Biochemist: The target is a cupin domain-containing protein from Bacillaceae.

Target sequence: MEIKNISDFTNDNKVLKKVVYRTDYSTTVLVKLAPGGEVAEHNHPKHDIFVQVVGGEVKFVVNGEEHELSKDHLLRLEGHEKVSLQNNTEADATVYIILSKQ

Starting antibody Fv: VH: EVQLVESGGGLVQPGGSLRLSCAASGFTFSDYRMHWVRQAPGKGLEWVASIYVGTGSIYYADSVKGRFTISADTSKNTAYLQMNSLRAEDTAVYYCARNNKPIKALEGFAYWGQGTLVTVSS VL: DIQMTQSPSSLSASVGDRVTITCRASQSIFSYLAWYQQKPGKAPKLLIYSANKLQSGVPSRFSGSRSGTDFTLTISSLQPEDFATYYCQQGYLKGTLTVTFGQGTKVEIK

Predicted starting complex, target first:
Amino acid sequence: MEIKNISDFTNDNKVLKKVVYRTDYSTTVLVKLAPGGEVAEHNHPKHDIFVQVVGGEVKFVVNGEEHELSKDHLLRLEGHEKVSLQNNTEADATVYIILSKQ
Amino acid sequence: EVQLVESGGGLVQPGGSLRLSCAASGFTFSDYRMHWVRQAPGKGLEWVASIYVGTGSIYYADSVKGRFTISADTSKNTAYLQMNSLRAEDTAVYYCARNNKPIKALEGFAYWGQGTLVTVSS
Amino acid sequence: DIQMTQSPSSLSASVGDRVTITCRASQSIFSYLAWYQQKPGKAPKLLIYSANKLQSGVPSRFSGSRSGTDFTLTISSLQPEDFATYYCQQGYLKGTLTVTFGQGTKVEIK
């Protein structure tokens, strides 16, 4: 059993992207975006992707379509789908991502 | 009722200084980004500077960097534009404006003041 | 810097006409575009934000659309009070913020 607190994941940059847990079949990732922070377009082949917006608001661009998601929104992506994240607000945003191997 | 009232405009010589004020009321000042936008006589709109009051996050247009300073005083609900090293091309009506939504990035400027005229002339 | 090219610079129209004004961004700004109306001696009035969202209190004859970096303001049936100058505005926050207005489109009575 491993217990961690999201508040313990910090840095001084506009973007934090850190692995929280890693197992043989799963990786979980915490993304924190300060205002103006972004994660460039990418995908995760051979994975199912599960996302929760933990706080703030994040624009997800998926296959060129824009989706503004806020606290408690849940998103599922297939691994081949290209996604980018942007924080275009004045507040910090936090996203938790589960990458599950197919 | 949201109100923004600019003051401090006037006639000033090239190289001079002037401070504009934008008195705000009717909303929680620290939740919003405030902007200065200017319009030269007969010309279009030009964004000058902005400050997010809650964090003090500031941005400037390249045309004014190093000469103009934006600030805010939460105790007075007032934003300021300190204009130094003024040039003839700074002649304009200066508007203060507020973002449409609290905390969100630019979703347009929903509220504007009446404007204050700055004339830079010998 | 992101440049906004607005066209036309002016147009003449009659009451009841469908009017279309365009802005082109020099690079992707996603949906971070607003449209304003300005009458002589007055501050601008926000019409459309986020490319296609109608501001509260603005008549439904105004609409906005986006195709890539091309943005369009449409007035479906021009009214006497719609003779004014219109501006687009981008405000895309990517690391830093720059705000750019289009040059303006004056809509005049024919």

Structural biologist: Every structure and every effect on binding here is computed, a judgment drawn from how a prediction model rates the interface rather than from measurement.

Biochemist: Numbering sequentially along each chain, the first trial is VH Arg33Asp + VH Ile103Phe. What happens?

Structural biologist: Predicted affinity falls sharply. In the starting design, VH Arg33 in CDR-H1 forms a salt bridge with target Glu90, and VH Ile103 in CDR-H3 hydrogen-bonds to the same residue, backbone to backbone. The variant cannot be placed on the target with confidence. Putting an acid where arginine met a glutamate is a plausible cause, but the two swaps are not separated. The starting design remains the current lead.

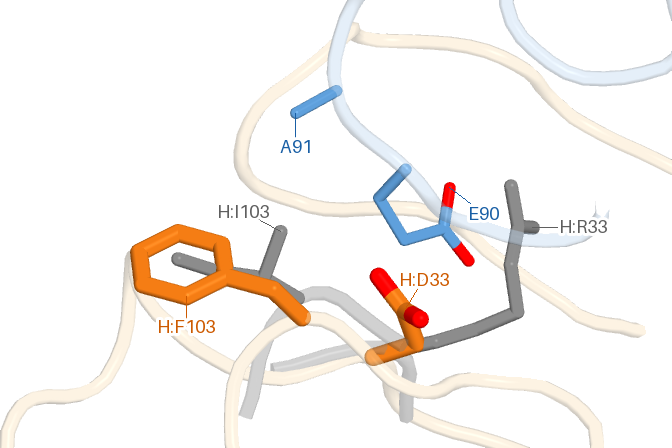
VH Arg33Asp + VH Ile103Phe overlaid on the earlier pose near target Glu90 and Ala91, with old side chains gray, new ones orange and target residues blue. Only one of the repeated predictions is pictured each time, with dashes for its possible hydrogen bonds; the text counts only contacts that most of the models share.

Biochemist: What about VL Ser31His, in CDR-L1?

Structural biologist: Predicted binding is reduced. VL Ser31 hydrogen-bonds to target Glu66 through both its backbone and its hydroxyl. Histidine gives that up and bonds to target Glu68 instead. An unfavorable approach between VH Glu107 and target Glu68 also disappears, yet that apparently does not make up for the lost hold on Glu66. Serine stays.

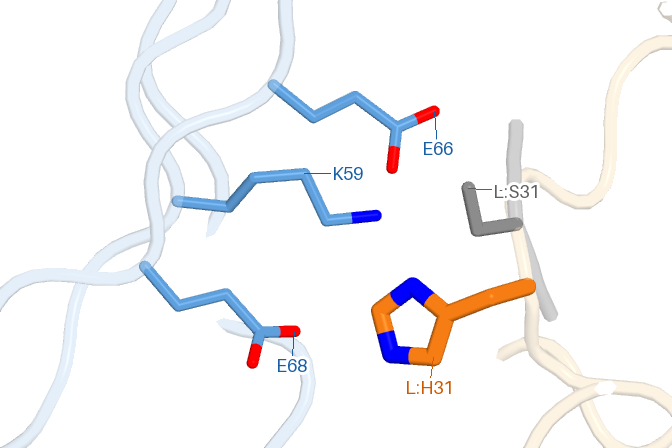
VL Ser31His beside target Lys59, Glu66 and Glu68.

Biochemist: And VL Leu93Gln, in CDR-L3?

Structural biologist: Predicted binding is essentially unchanged. VL Leu93 lies against target Pro35, Gly36 and Asn88, while the more polar glutamine finds no lasting partner. Neighboring VL Tyr92 now rests against target Glu38, which may offset the loss. With no gain, the swap is not kept.

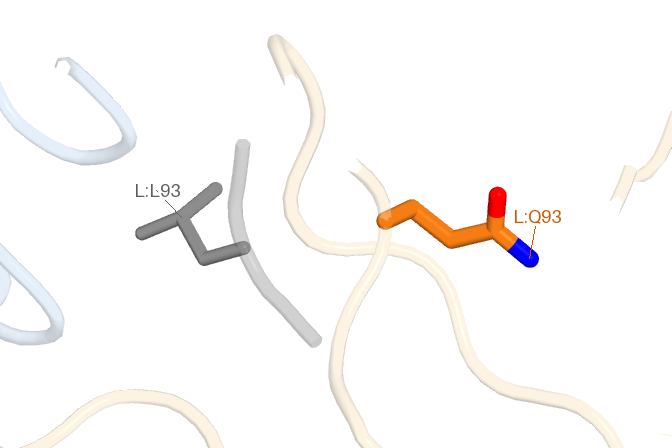
VL Leu93Gln, with the old binder overlaid on the new pose and no target residue near enough to draw.

Biochemist: How does VL Phe30His + VL Leu93Tyr compare?

Structural biologist: It is about level with the current lead by the score. VL Phe30, in CDR-L1, covers target Val61, Glu66 and Gln86. Histidine loses Val61 but stays against Glu66 and Gln86, adding hydrogen bonds to them. VL Tyr93 still leans on target Pro35 and Gly36 and makes a backbone hydrogen bond to Asn88, and VL Tyr32 gains a bond to target Lys59. The extra polar contacts bring no net benefit, perhaps because they replace bonds to water. Neither swap is carried forward.

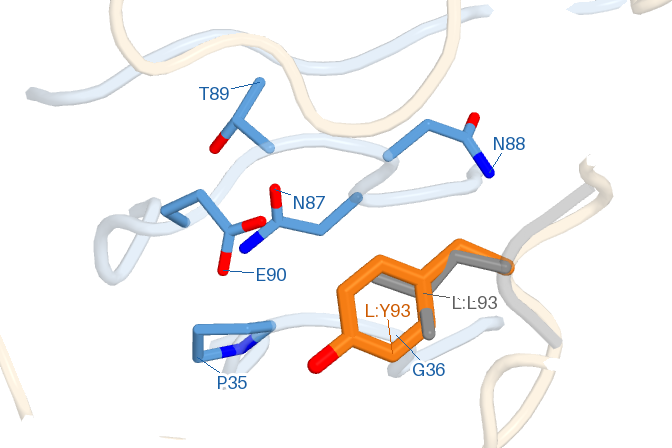
VL Leu93Tyr with target Pro35, Gly36 and the stretch from Asn87 to Glu90.

Biochemist: What does VL Phe30Ile do?

Structural biologist: Predicted affinity rises, and this becomes the current lead. Isoleucine is still hydrophobic but smaller, and it touches only target Glu66, where the ring also reached Val61 and Gln86. VL Tyr32 picks up a hydrogen bond to target Lys59. That could help, but the same bond appeared in the previous trial without a gain, so the contacts do not fully explain the result.

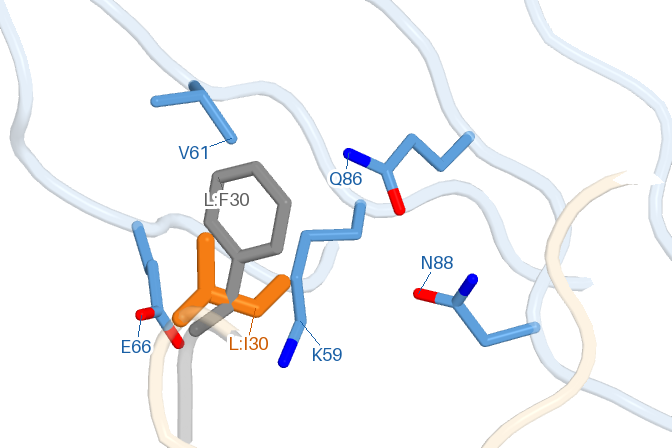
VL Phe30Ile among target Lys59, Val61, Glu66, Gln86 and Asn88.

Biochemist: On that background, what comes of VL Leu93Thr?

Structural biologist: The predicted effect is strongly negative. In the current lead, VL Leu93 sits against target Pro35, Gly36 and Asn88, with a backbone hydrogen bond to Asn88. Threonine holds none of these, and the pose shifts. Glutamine also lost its contacts, at no cost in the earlier background, so lost packing alone is not the explanation. A short side chain branched next to the backbone may seat this loop differently. Leucine is retained.

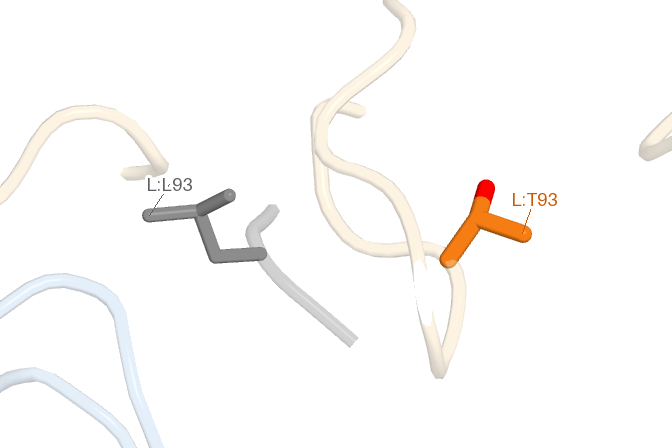
VL Leu93Thr, with the old binder overlaid on the new pose and no target residue within drawing range.

Biochemist: Back in CDR-H3, what about VH Ile103Gln?

Structural biologist: Predicted affinity holds about steady. Glutamine keeps the backbone-to-backbone hydrogen bond with target Glu90, as makes sense for a contact that does not use the side chain. Target Asn88 trades partners, gaining a bond from the backbone of VH Leu106 and losing one from VL Tyr32. The current lead stands.

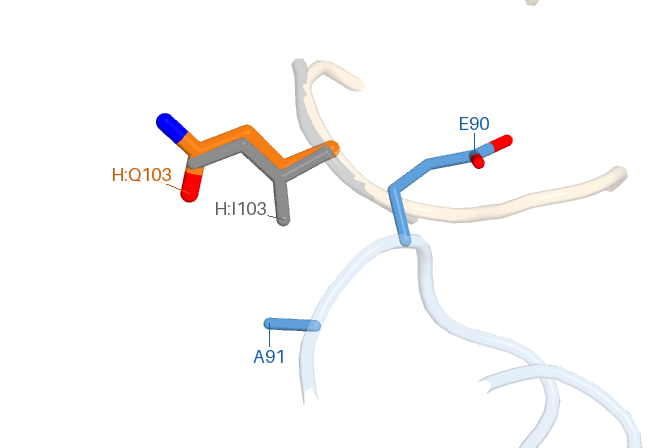
VH Ile103Gln next to target Glu90 and Ala91.

Biochemist: And VL Ser31Tyr?

Structural biologist: That variant is much less likely to bind, by the model. Tyrosine hydrogen-bonds to target Lys59 and lies against Lys59 and Glu66, but the serine's hydrogen bonds to Glu66 are gone. As with histidine, a larger residue finds other contacts that seem a poor substitute for the close fit of a small hydroxyl. The swap is dropped.

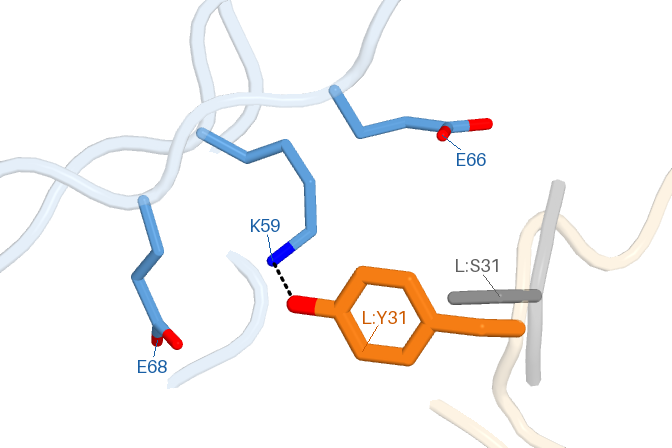
VL Ser31Tyr near target Lys59, Glu66 and Glu68.

Biochemist: What is the call on VL Ser31Gln + VL Lys94Tyr?

Structural biologist: Predicted binding is greatly reduced. The pair removes the serine bonded to target Glu66 and the CDR-L3 lysine resting against target Glu38. No reliable pose emerges, so there are no new contacts to interpret. The other VL Ser31 swaps make that position a suspect, but losing a positive charge beside an acid could also matter. Both original residues stay.

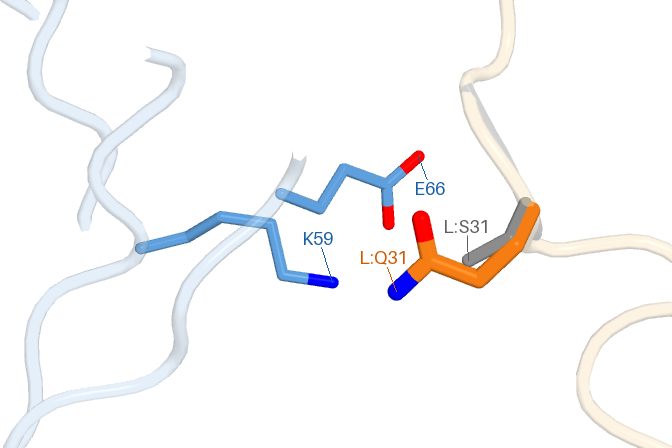
VL Ser31Gln overlaid on the earlier pose, with target Lys59 and Glu66.

Biochemist: How does VL Tyr32Ser fare?

Structural biologist: It is inferior by the score. VL Tyr32, in CDR-L1, both packs against and hydrogen-bonds to target Lys59 and Asn88. Serine keeps a hydroxyl but presumably lacks the reach, and it makes no persistent contact. VL Ile30 now touches target Lys59, apparently without replacing what the ring supplied. Tyrosine remains.

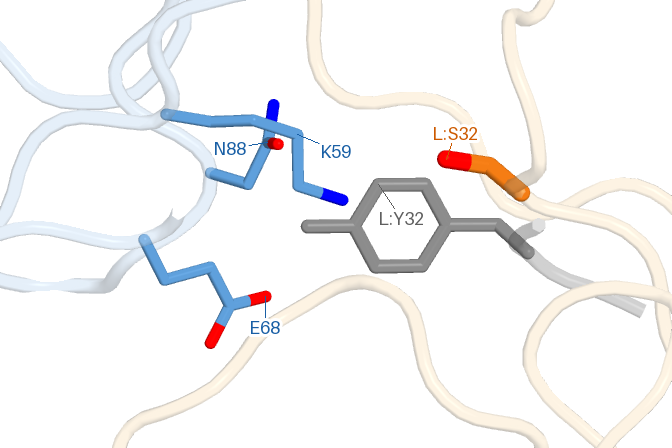
VL Tyr32Ser with target Lys59, Glu68 and Asn88.

Biochemist: What about VH Val53Pro + VH Ile103Arg?

Structural biologist: Predicted binding is improved, and the pair joins the current lead. VH position 53, in CDR-H2, has no stable target contact as either valine or proline. VH Arg103 keeps the backbone bond to target Glu90 without forming a salt bridge, and VL Leu93 loses its backbone bond to target Asn88. The contacts therefore do not explain the gain. Proline might stiffen its loop, or arginine might suit this acidic surface, but neither can be credited alone.

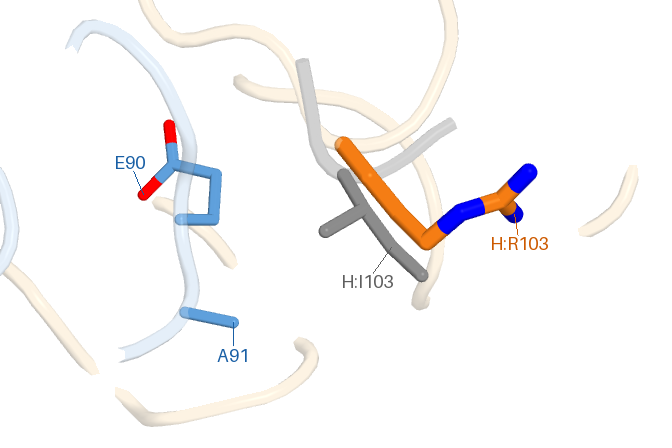
VH Ile103Arg beside target Glu90 and Ala91.

Biochemist: And VH Asp31Ser + VL Ile30Phe?

Structural biologist: The predicted effect is positive, making this the current lead. VH position 31, in CDR-H1, has no regular target contact before or after. VL Ile30, which by now touches target Val61 and Glu66, reverts to a phenylalanine lying against Val61 and Gln86. VL Tyr92 gains packing with target Glu38, and VL Leu93 with target Pro35. Removing a negative charge may help against so many glutamates, but that swap is not isolated. Since isoleucine was favored earlier, this does not show that phenylalanine is generally preferable.

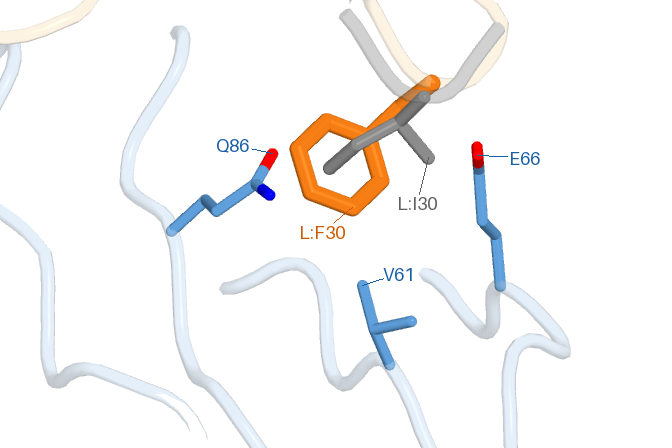
VL Ile30Phe with target Val61, Glu66 and Gln86.

Biochemist: What happens with VL Ser31Glu?

Structural biologist: Predicted affinity falls steeply. The glutamate forms a salt bridge with target Lys59, but it gives up the serine's bonds to target Glu66 and sits close to the like charges of Glu66 and Glu68. VL Tyr32 switches a hydrogen bond from target Gln86 to Asn88, and VL Tyr92 loses its packing with target Glu38. Repulsion probably adds to the cost seen whenever this serine is replaced. The swap is rejected.

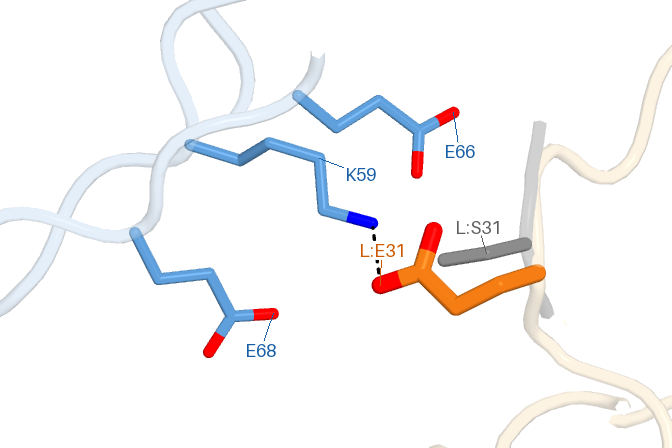
VL Ser31Glu among target Lys59, Glu66 and Glu68.

Biochemist: How about VL Phe30Ser + VL Tyr92Trp?

Structural biologist: By the score, it is far inferior. VL Ser30 hydrogen-bonds to target Glu66 but abandons the ring's packing with Val61 and Gln86. VL Tyr92 had both packed against and hydrogen-bonded to target Glu38, whereas tryptophan, lacking that hydroxyl, only grazes Glu38 and Gln86. New contacts appear elsewhere: VH Ala105 and VH Leu106 engage target Asn88, and VL Lys94 forms a salt bridge with target Glu38. They do not seem to compensate, though either swap could be responsible. Neither is kept.

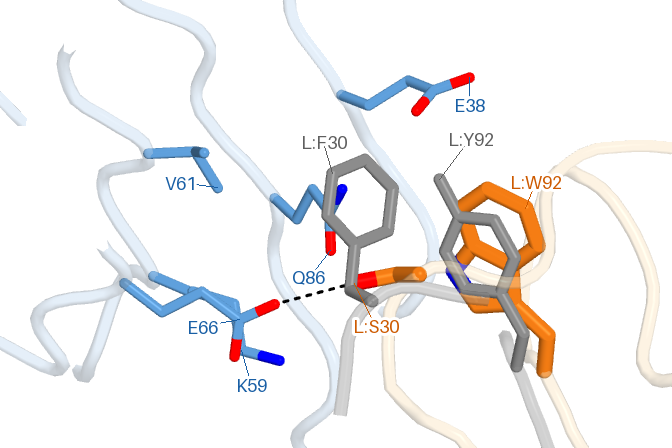
VL Phe30Ser + VL Tyr92Trp with target Glu38, Lys59, Val61, Glu66 and Gln86.

Biochemist: And VL Gly95Gln, in CDR-L3?

Structural biologist: The model makes it far less likely to bind. VL Gly95 pairs its backbone with that of target Gly36. Glutamine loses that hydrogen bond and merely brushes target Lys14, while VL Tyr92 no longer packs against target Glu38. The close approach probably needs glycine's small size or backbone flexibility, so glycine stays.

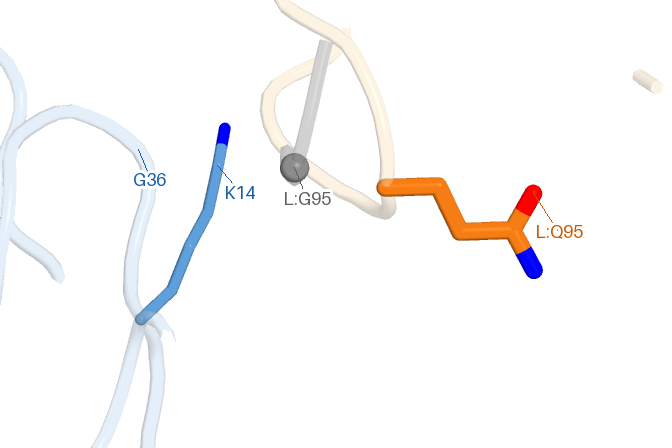
VL Gly95Gln near target Lys14 and Gly36.

Biochemist: Which design is best overall?

Structural biologist: The one carrying VH Asp31Ser + VH Val53Pro + VH Ile103Arg, with VL back at its starting sequence. It is far superior to the start by the score, and its predicted interface is confident.

Final sequences: VH: EVQLVESGGGLVQPGGSLRLSCAASGFTFSSYRMHWVRQAPGKGLEWVASIYPGTGSIYYADSVKGRFTISADTSKNTAYLQMNSLRAEDTAVYYCARNNKPRKALEGFAYWGQGTLVTVSS VL: DIQMTQSPSSLSASVGDRVTITCRASQSIFSYLAWYQQKPGKAPKLLIYSANKLQSGVPSRFSGSRSGTDFTLTISSLQPEDFATYYCQQGYLKGTLTVTFGQGTKVEIK

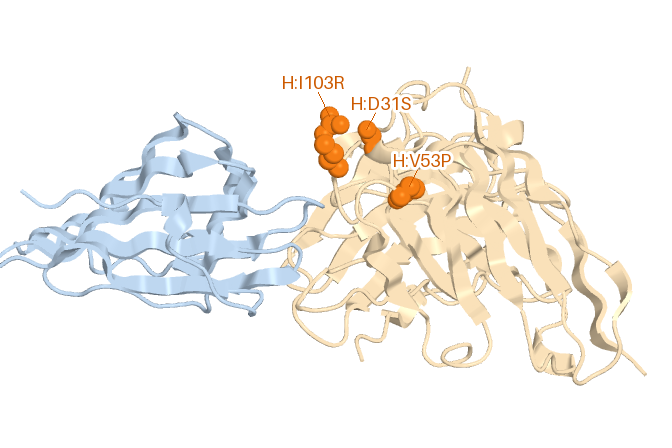
The whole final complex, with the target pale blue, the binder pale orange and side chains that differ from the start as orange spheres.

Biochemist: So what does this target want from a binder?

Structural biologist: The predictions favor meeting its glutamates with positive charges and well-placed hydroxyls. In the best design, VH Arg33 pairs with target Glu90, which VH Tyr52 also packs against. VH Lys104 pairs with target Glu57 and Glu68, and framework VL Arg66 with target Glu66, although none of these binder residues was swapped alone.

The clearest preferences are a small serine at VL 31 for target Glu66, a tyrosine at VL 32 reaching target Lys59, Gln86 and Asn88, and a glycine at VL 95 against target Gly36. The model also favors a hydrophobic residue at VL 30 near target Val61, tyrosine at VL 92 beside target Glu38, and leucine at VL 93 over target Pro35, though glutamine and tyrosine were tolerated there early on. VH 103 binds through its backbone and accepts varied side chains.

The predictions argue against acids facing the target's glutamates, larger residues at VL 31 or VL 95, threonine at VL 93, and trading aromatic packing for a short polar side chain.